# Shaping a minibinder against a DUF3347 domain-containing protein

The target, a DUF3347 domain-containing protein: MKLTSLATAVLAAVGLLFNTPLRSAEDSALMEPVKSILNHYLTIQTELAKDSVKGLDEHANAIAKAVKGDEMKMLSPEVAKQAETLAKAKDLKAAREAFKPLSASLIKYLADNKAGKGTYHEAYCPMVKASWLQKGKDIKNPYMGKEMPACGTLKN

The starting minibinder, 94 residues long: SMTPEERELLEELSADPSLRDLKDQFELMLSLVERLERGTVPASVVVKSLRMLREVVREYGTPEAERLARILSARLPEAEEFRREMRRRGGPGQ

Modelled complex:
């Protein structure tokens, strides 16, 4: 019996056993808790773009808790610290300043894992020299808000 | 579409890494103009954004920034006229 038929069957069986969801390693980087963290982040991004801090402390604390509770340590502990600083922001200006490093960390995570392309878009505003993530391609600047809502270019 | 002056400046900004920040401002201008032409952003938002961008660019104080500020000054009357035309027609973007 030819080895070719046996090798083909083994490869197919191994593929089914080790990769039941037919996903790349990039898609694994978007599993929990990262998916929940990104959902909280995007809620904060949307509110800041409206000049609002509604629910910001709740969502930022949820990010920090999810990072600390992740035994796989998919995100740096620095992300939890950034989220805690954001949760403690006393006004819109402080919230926006704290949002910058958190945004940079999540952008780096997605880039390092080649994850979220086509779903999450990196935007950059040269007036504040800061980036953010958003869903959708219509620029919604969380730093400038209603003063200059379209300030930004998409990087991806 | 870029004018010959705009293309020349972008090439100069692209060739010098020390001008990266000013290049980013130029690219923001191009993005705003494109969105104005496509109607994907309200004209009033674009006009305000171009004015703010020009003031930021003027603070650089370099010859390249002065060229970009002149380019922005040339773009602004065209954007203002577009905004006034949309308001006169009562369009959704005003």
């Amino acid at each position: 019996m030819k080895l070719t038929s046996l090798a083909t069957a083994v490869l197919a069986a191994v593929g089914l056993l080790f990769n039941t969801p037919l996903r790349s390693a990039e898609d694994s980087a978007l599993m929990e808790p990262v998916k929940s963290i990104l959902n909280h982040y995007l809620t904060i991004q949307t509110e800041l773009a409206k000049d609002s801090v509604k629910g910001l402390d709740e969502h930022a604390n949820a990010i920090a808790k999810a990072v600390k509770g992740d035994e796989m340590k998919m995100l740096s502990p620095e992300v939890a610290k950034q989220a805690e600083t954001l949760a403690k922001a006393k006004d819109l200006k402080a919230a926006r300043e704290a949002f910058k490093p958190l945004s940079a960390s999540l952008i780096k995570y997605l880039a390092d894992n080649k994850a979220g392309k086509g779903t999450y878009h990196e935007a950059y505003c040269p007036m504040v020299k800061a980036s953010w993530l958003q869903k959708g391609k219509d620029i919604k600047n969380p730093y400038m808000g209603k003063e200059m809502p379209a300030c930004g270019t998409l990087k991806n | 579409s870029m004018t010959p002056e705009e293309r020349e400046l972008l090439e100069e900004l692209s060739a010098d890494p020390s001008l990266r920040d000013l290049k980013d401002q130029f690219e923001l201008m191009l993005s705003l103009v494109e969105r104005l032409e496509r109607g994907t952003v309200p004209a009033s938002v674009v006009v305000k954004s171009l004015r703010m961008l020009r003031e930021v660019v003027r603070e650089y104080g370099t010859p390249e920034a002065e060229r970009l500020a002149r380019i922005l000054s040339a773009r602004l009357p065209e954007a203002e006229e577009f905004r006034r035309e949309m308001r006169r027609r009562g369009g959704p973007g005003q």

The site on the target consisted mostly of loops, one carrying P126 and M127 and another stretch running from K146 to T153, with Y124 and K129 on strands. It offered nonpolar proline and methionine side chains alongside backbone groups available for hydrogen bonding.

The binder met this surface mainly with two helices. Helix 2 ran from a salt bridge between its D21 and target K129 to hydrogen bonds between its R35 and the target backbone. Helix 3 faced target M127 and E147 to P149. Throughout, residues numbered up to 94 are the binder's, and higher numbers are the target's. Nothing here was measured; every structure and effect is a prediction.

## 1. L53→F

The model predicted that L53→F would impair binding relative to the starting design, the first running best. L53, on helix 3, rested against target M127, and phenylalanine did the same. The larger ring found no new partner and may have fitted the space less comfortably, although the contacts alone did not explain the loss. Leucine stayed.

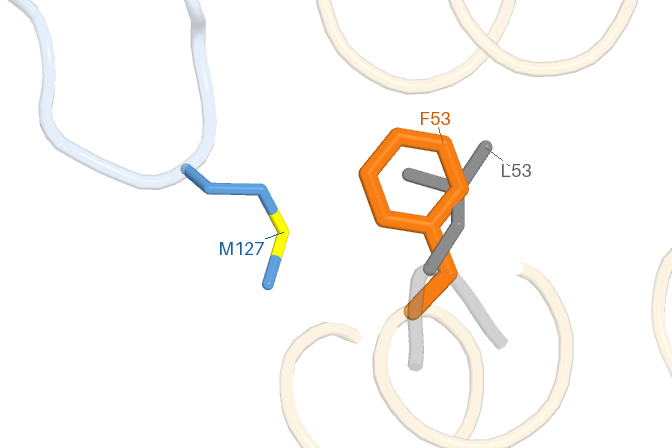
L53→F beside target M127, with the old side chain in gray, the new one in orange and the target in blue. The close-ups each come from a single predicted structure, whose polar contacts are dashed; a bond that most other predictions lack is treated as absent in the text.

## 2. R35→H

For R35→H, the computed result was a loss of binding relative to the running best. Arginine had hydrogen-bonded to the backbone of target A150 and G152, whereas histidine only grazed A150, probably because it was too short to reach the same groups. Binder K48 also lost its hydrogen bond to E147. New contacts from L28 and M52 to target M127 did not compensate, and the mutation was dropped.

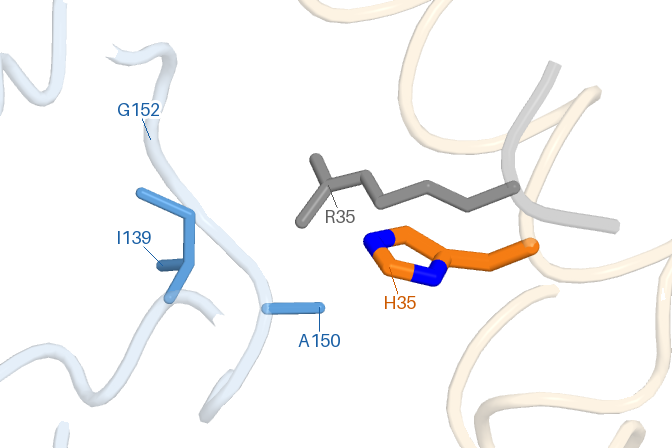
R35→H with target I139, A150 and G152.

## 3. Q25→Y and L28→Y

With Q25→Y and L28→Y together, predicted affinity worsened greatly. On helix 2, Q25 had touched target P126 and hydrogen-bonded to its backbone, while L28 had nestled among P126, C151 and G152. The double mutant could not be placed reliably on the target. Two bulky rings may have crowded the interface, but this design could not separate their effects. Neither was kept.

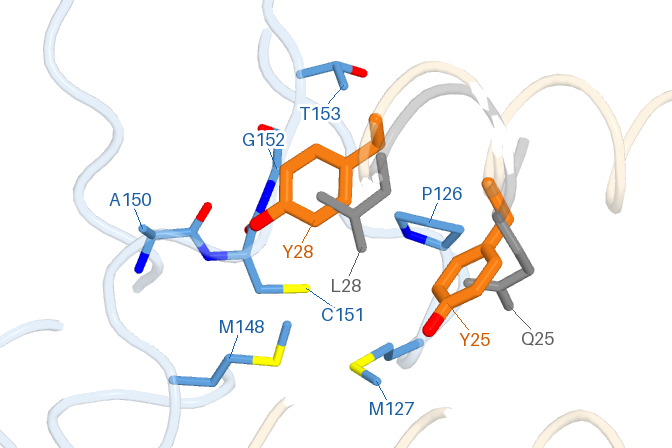
Q25→Y and L28→Y laid onto the earlier design's pose, with target residues including P126, M127, C151 and G152.

## 4. R35→W

R35→W was expected to weaken binding severely. The bound arrangement became uncertain, so no contacts could be assigned to tryptophan. Its rigid ring has a single hydrogen-bond donor and presumably could not imitate the flexible arginine, whose several donors had bridged target A150 and G152. R35 was retained.

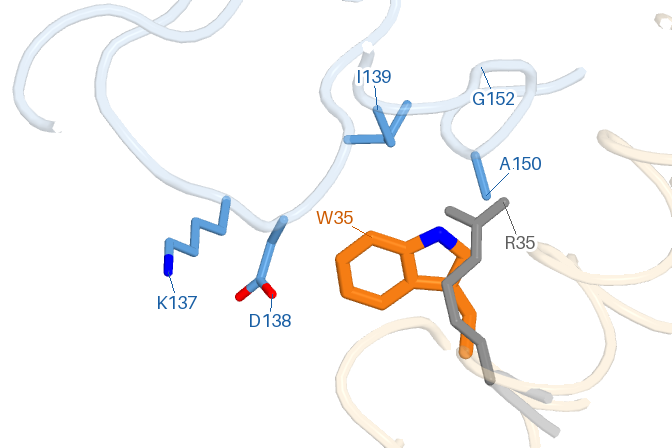
R35→W with target K137, D138, I139, A150 and G152.

## 5. D24→L and L28→R

The design carrying D24→L and L28→R performed far worse than the running best in the prediction. D24 had lain against target Y124 and P126, and L28 against P126, C151 and G152; no dependable binding geometry emerged for their replacements. Burying arginine's charge on a largely nonpolar patch was a plausible cost, though the loss of aspartate could also have mattered. Both mutations were discarded.

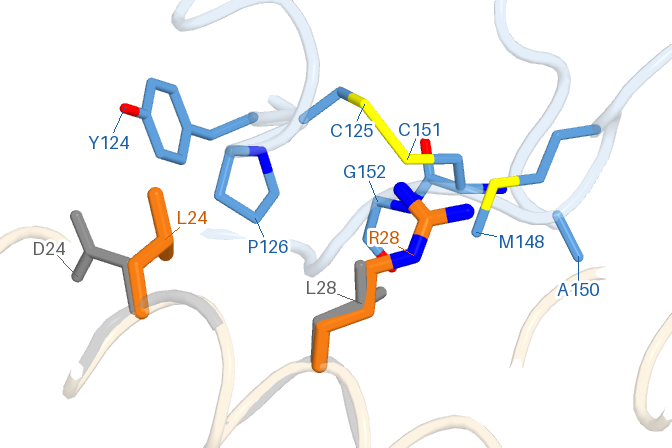
D24→L and L28→R laid onto the earlier design's pose, with target residues including Y124, P126, C151 and G152.

## 6. L28→Y

Modelling L28→Y alone gave greatly impaired binding. Leucine's fit among target P126, C151 and G152 again gave way to an uncertain complex. This mutation was therefore enough to produce a loss like that of design 3, which left Q25→Y unjudged. Tyrosine was probably too large or too polar for a spot so close to the target backbone. The starting design remained the running best.

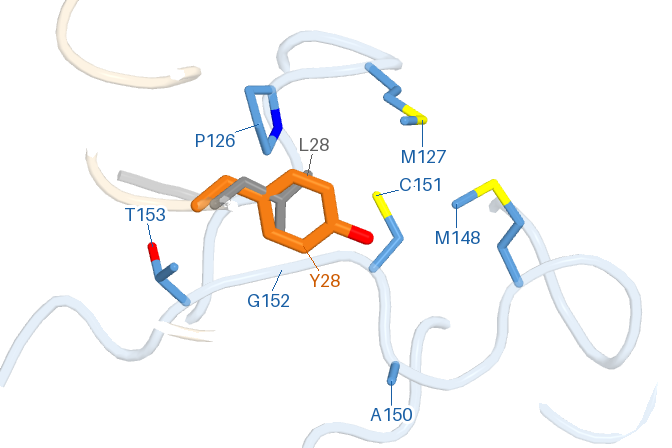
L28→Y among target residues including P126, M148, C151 and G152.

## 7. Q25→L

For Q25→L, computed binding showed a gain over the running best. Leucine gave up glutamine's hydrogen bond to the backbone of target P126 but stayed against that residue; elsewhere, binder L53 lost contact with M127. An interface hydrogen bond must repay the cost of removing water from both partners, so a nonpolar side chain may simply have suited the proline ring better. Q25→L was carried forward.

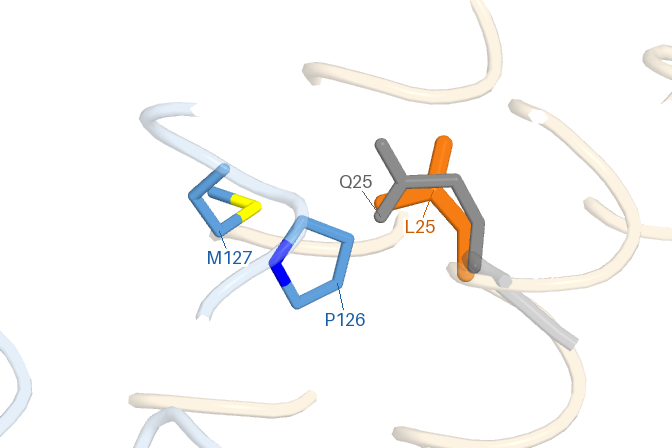
Q25→L with target P126 and M127.

## 8. S31→P

With S31→P, predicted affinity fell sharply. Serine had only brushed target G152 and T153, and proline made no lasting contact. Binder D24 also came away from target Y124. Proline lacks the amide hydrogen that a helix uses for its internal bonds, so it probably distorted helix 2 between L28 and R35. The mutation was rejected.

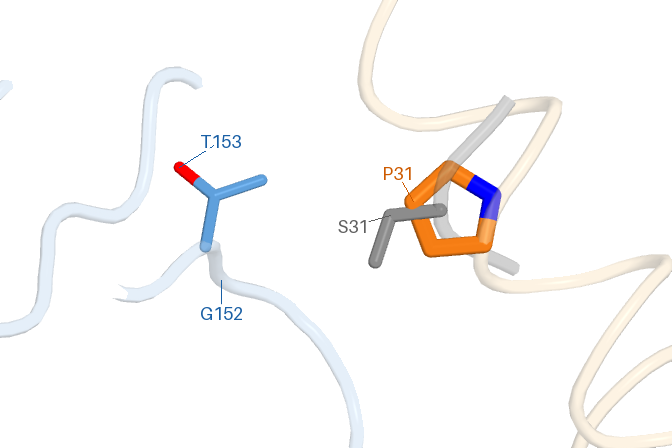
S31→P with target G152 and T153.

## 9. L25→F and P42→S

L25→F and P42→S together were expected to improve binding. Phenylalanine kept leucine's contact with target P126 and extended it to M127. Position 42, in a binder loop, had no persistent contact with the target as either proline or serine. Broader nonpolar coverage by the ring was an attractive explanation, but an indirect effect of the loop change could not be excluded. Both mutations entered the running best.

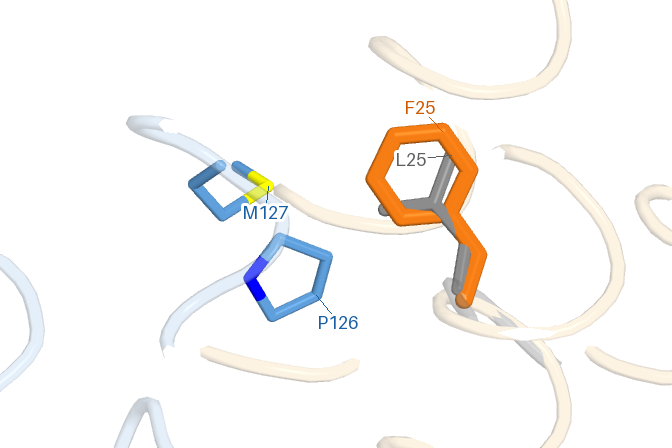
L25→F with target P126 and M127.

## 10. S49→G

Against the target, S49→G was predicted to perform far worse than the running best. S49, on helix 3, had sat against target M148, and with glycine the binder had no well-defined placement. Removing the side chain may have both left a gap beside the methionine and loosened the helix, since glycine makes a backbone more flexible. Serine stayed.

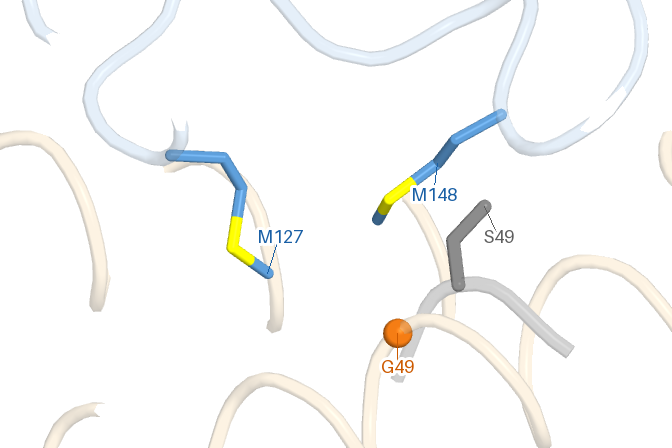
S49→G with target M127 and M148.

## 11. R20→E

The model returned essentially unaltered binding for R20→E. Neither arginine nor glutamate at this helix 2 position engaged the target consistently. That probably explained why a charge reversal mattered so little, even next to the salt-bridging D21. The running best kept R20.

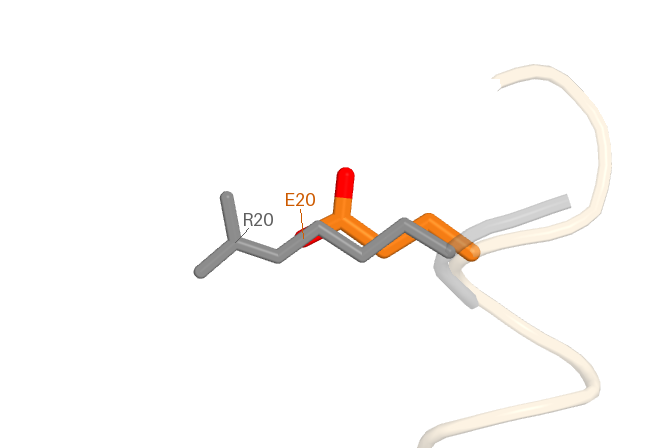
R20→E, with no target residue close enough to be drawn.

## 12. V56→A

For V56→A, the predicted result was a gain in binding over the running best. Both valine and alanine touched target M127, so the contacts did not account for the difference. Alanine favors helices more than the β-branched valine does, and it may have steadied helix 3 or left more room for M127, which now also met binder F25. V56→A was carried forward.

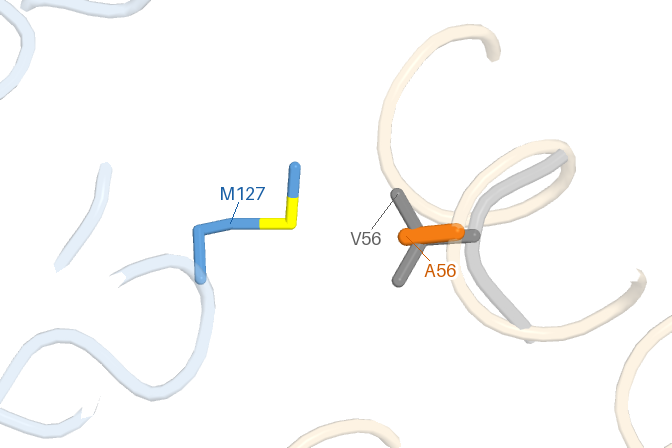
V56→A with target M127.

## 13. L28→P

With L28→P, computed affinity worsened greatly. Proline still met target P126 and G152 but lost C151. Along helix 2, the D21 salt bridge to K129, the F25 contact with M127 and the R35 hydrogen bond to A150 all disappeared.

In exchange, D24 formed a salt bridge with target K155, E27 reached T153, and R35 leaned on A150. Such widespread rearrangement suggested that proline had bent or shifted the helix, at a cost the new contacts could not repay. The mutation was dropped.

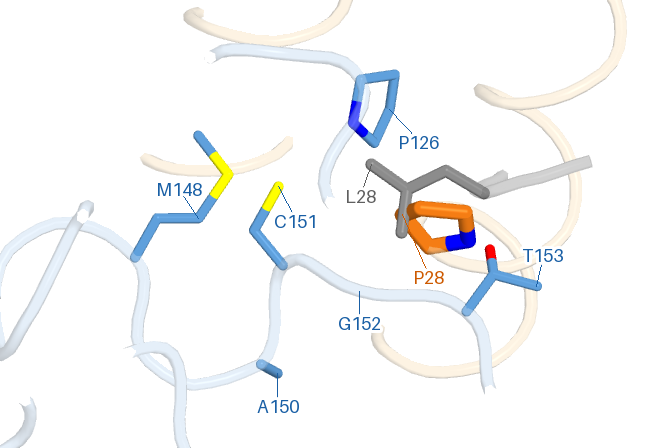
L28→P among target residues including P126, A150, C151 and G152.

## 14. V45→A and S49→N

V45→A with S49→N was expected to weaken binding by a wide margin. Valine had reached target P149, but alanine fell short of it, while asparagine preserved serine's contact with M148. The lost nonpolar contact was the visible change, yet the larger, polar asparagine might also have fitted poorly. Neither mutation was tested alone, and neither was kept.

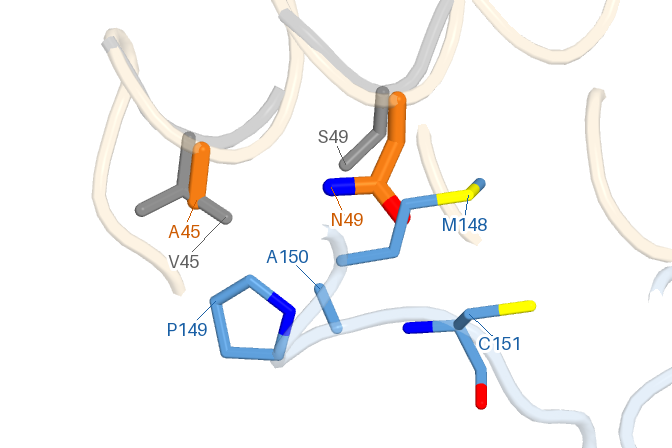
V45→A and S49→N with target M148, P149, A150 and C151.

## 15. K48→Q

In the prediction, K48→Q performed about on par with the running best. Lysine had hydrogen-bonded to the backbone of target E147, whereas glutamine made only glancing contact with that residue. The bond apparently added little, perhaps because water could readily take its place. The running best was unchanged.

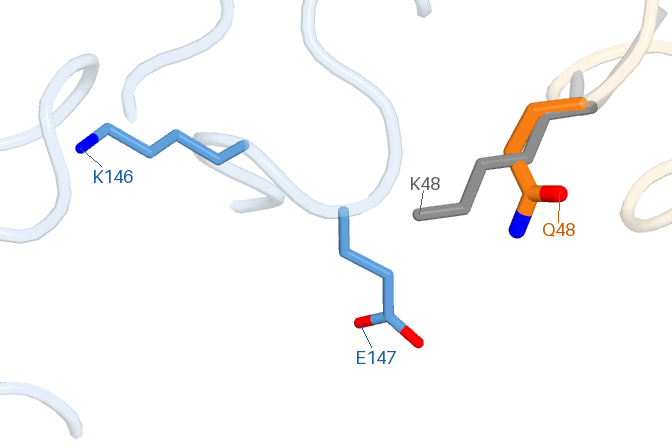
K48→Q with target K146 and E147.

## 16. L28→F

Modelling L28→F indicated impaired binding. The ring kept target P126 and C151, lost G152 and added M148 and A150. Meanwhile, binder D24 gained a hydrogen bond to Y124 but left P126, and V45 came away from P149. The extra bulk seemed to win contacts locally while disturbing the seating of both helices. Leucine was retained.

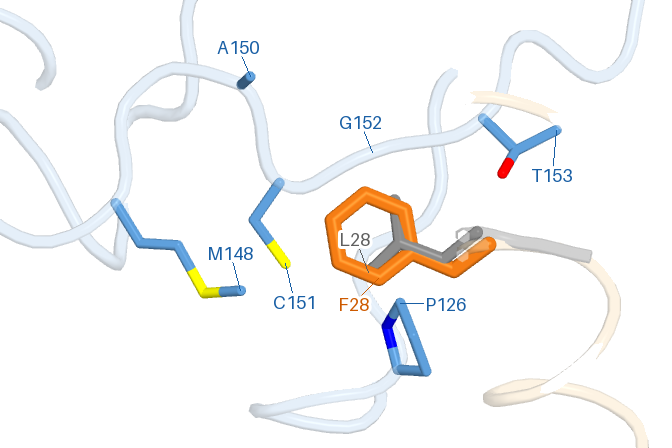
L28→F among target residues including P126, M148, A150 and C151.

## The final design and what the target wants

The best design overall was design 12, which carried Q25→F (by way of leucine), P42→S and V56→A. It was predicted to bind far better than the starting design, and its interface was modelled with confidence.

Its sequence: SMTPEERELLEELSADPSLRDLKDFFELMLSLVERLERGTVSASVVVKSLRMLREAVREYGTPEAERLARILSARLPEAEEFRREMRRRGGPGQ

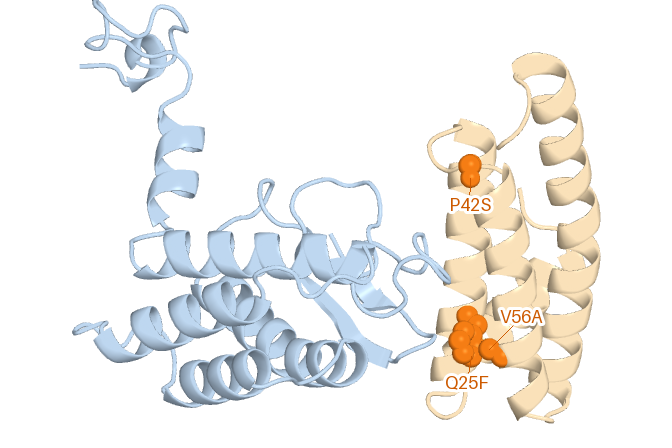
The whole final complex, with the target in pale blue, the binder in pale orange and the side chains that differ from the start as orange spheres.

The predictions favored well-fitted nonpolar coverage of target P126 and M127. At binder position 25, that meant a hydrophobic side chain: leucine beat glutamine, and phenylalanine did better still when accompanied by P42→S. At position 28, against P126, C151 and G152, leucine outperformed every replacement tried. Beside M127, the small alanine was preferred to valine at position 56.

Around this center, the predictions favored arginine at position 35, with the reach to hydrogen-bond to the backbone of target A150 and G152. V45 and S49 were best left in place against P149 and M148, although V45 was changed only as part of a pair. The D21 salt bridge to K129, the D24 contacts with Y124 and P126, and the M52 contacts with E147 and M148 completed the interface, but their individual worth was not tested. Position 20 tolerated glutamate, and position 48 tolerated glutamine.

The changes to avoid, on these predictions, were aromatic rings at positions 28, 35 and 53, proline within helix 2, and glycine at position 49. The target appeared to reward regular helices and side chains sized to their sites more than additional contacts as such.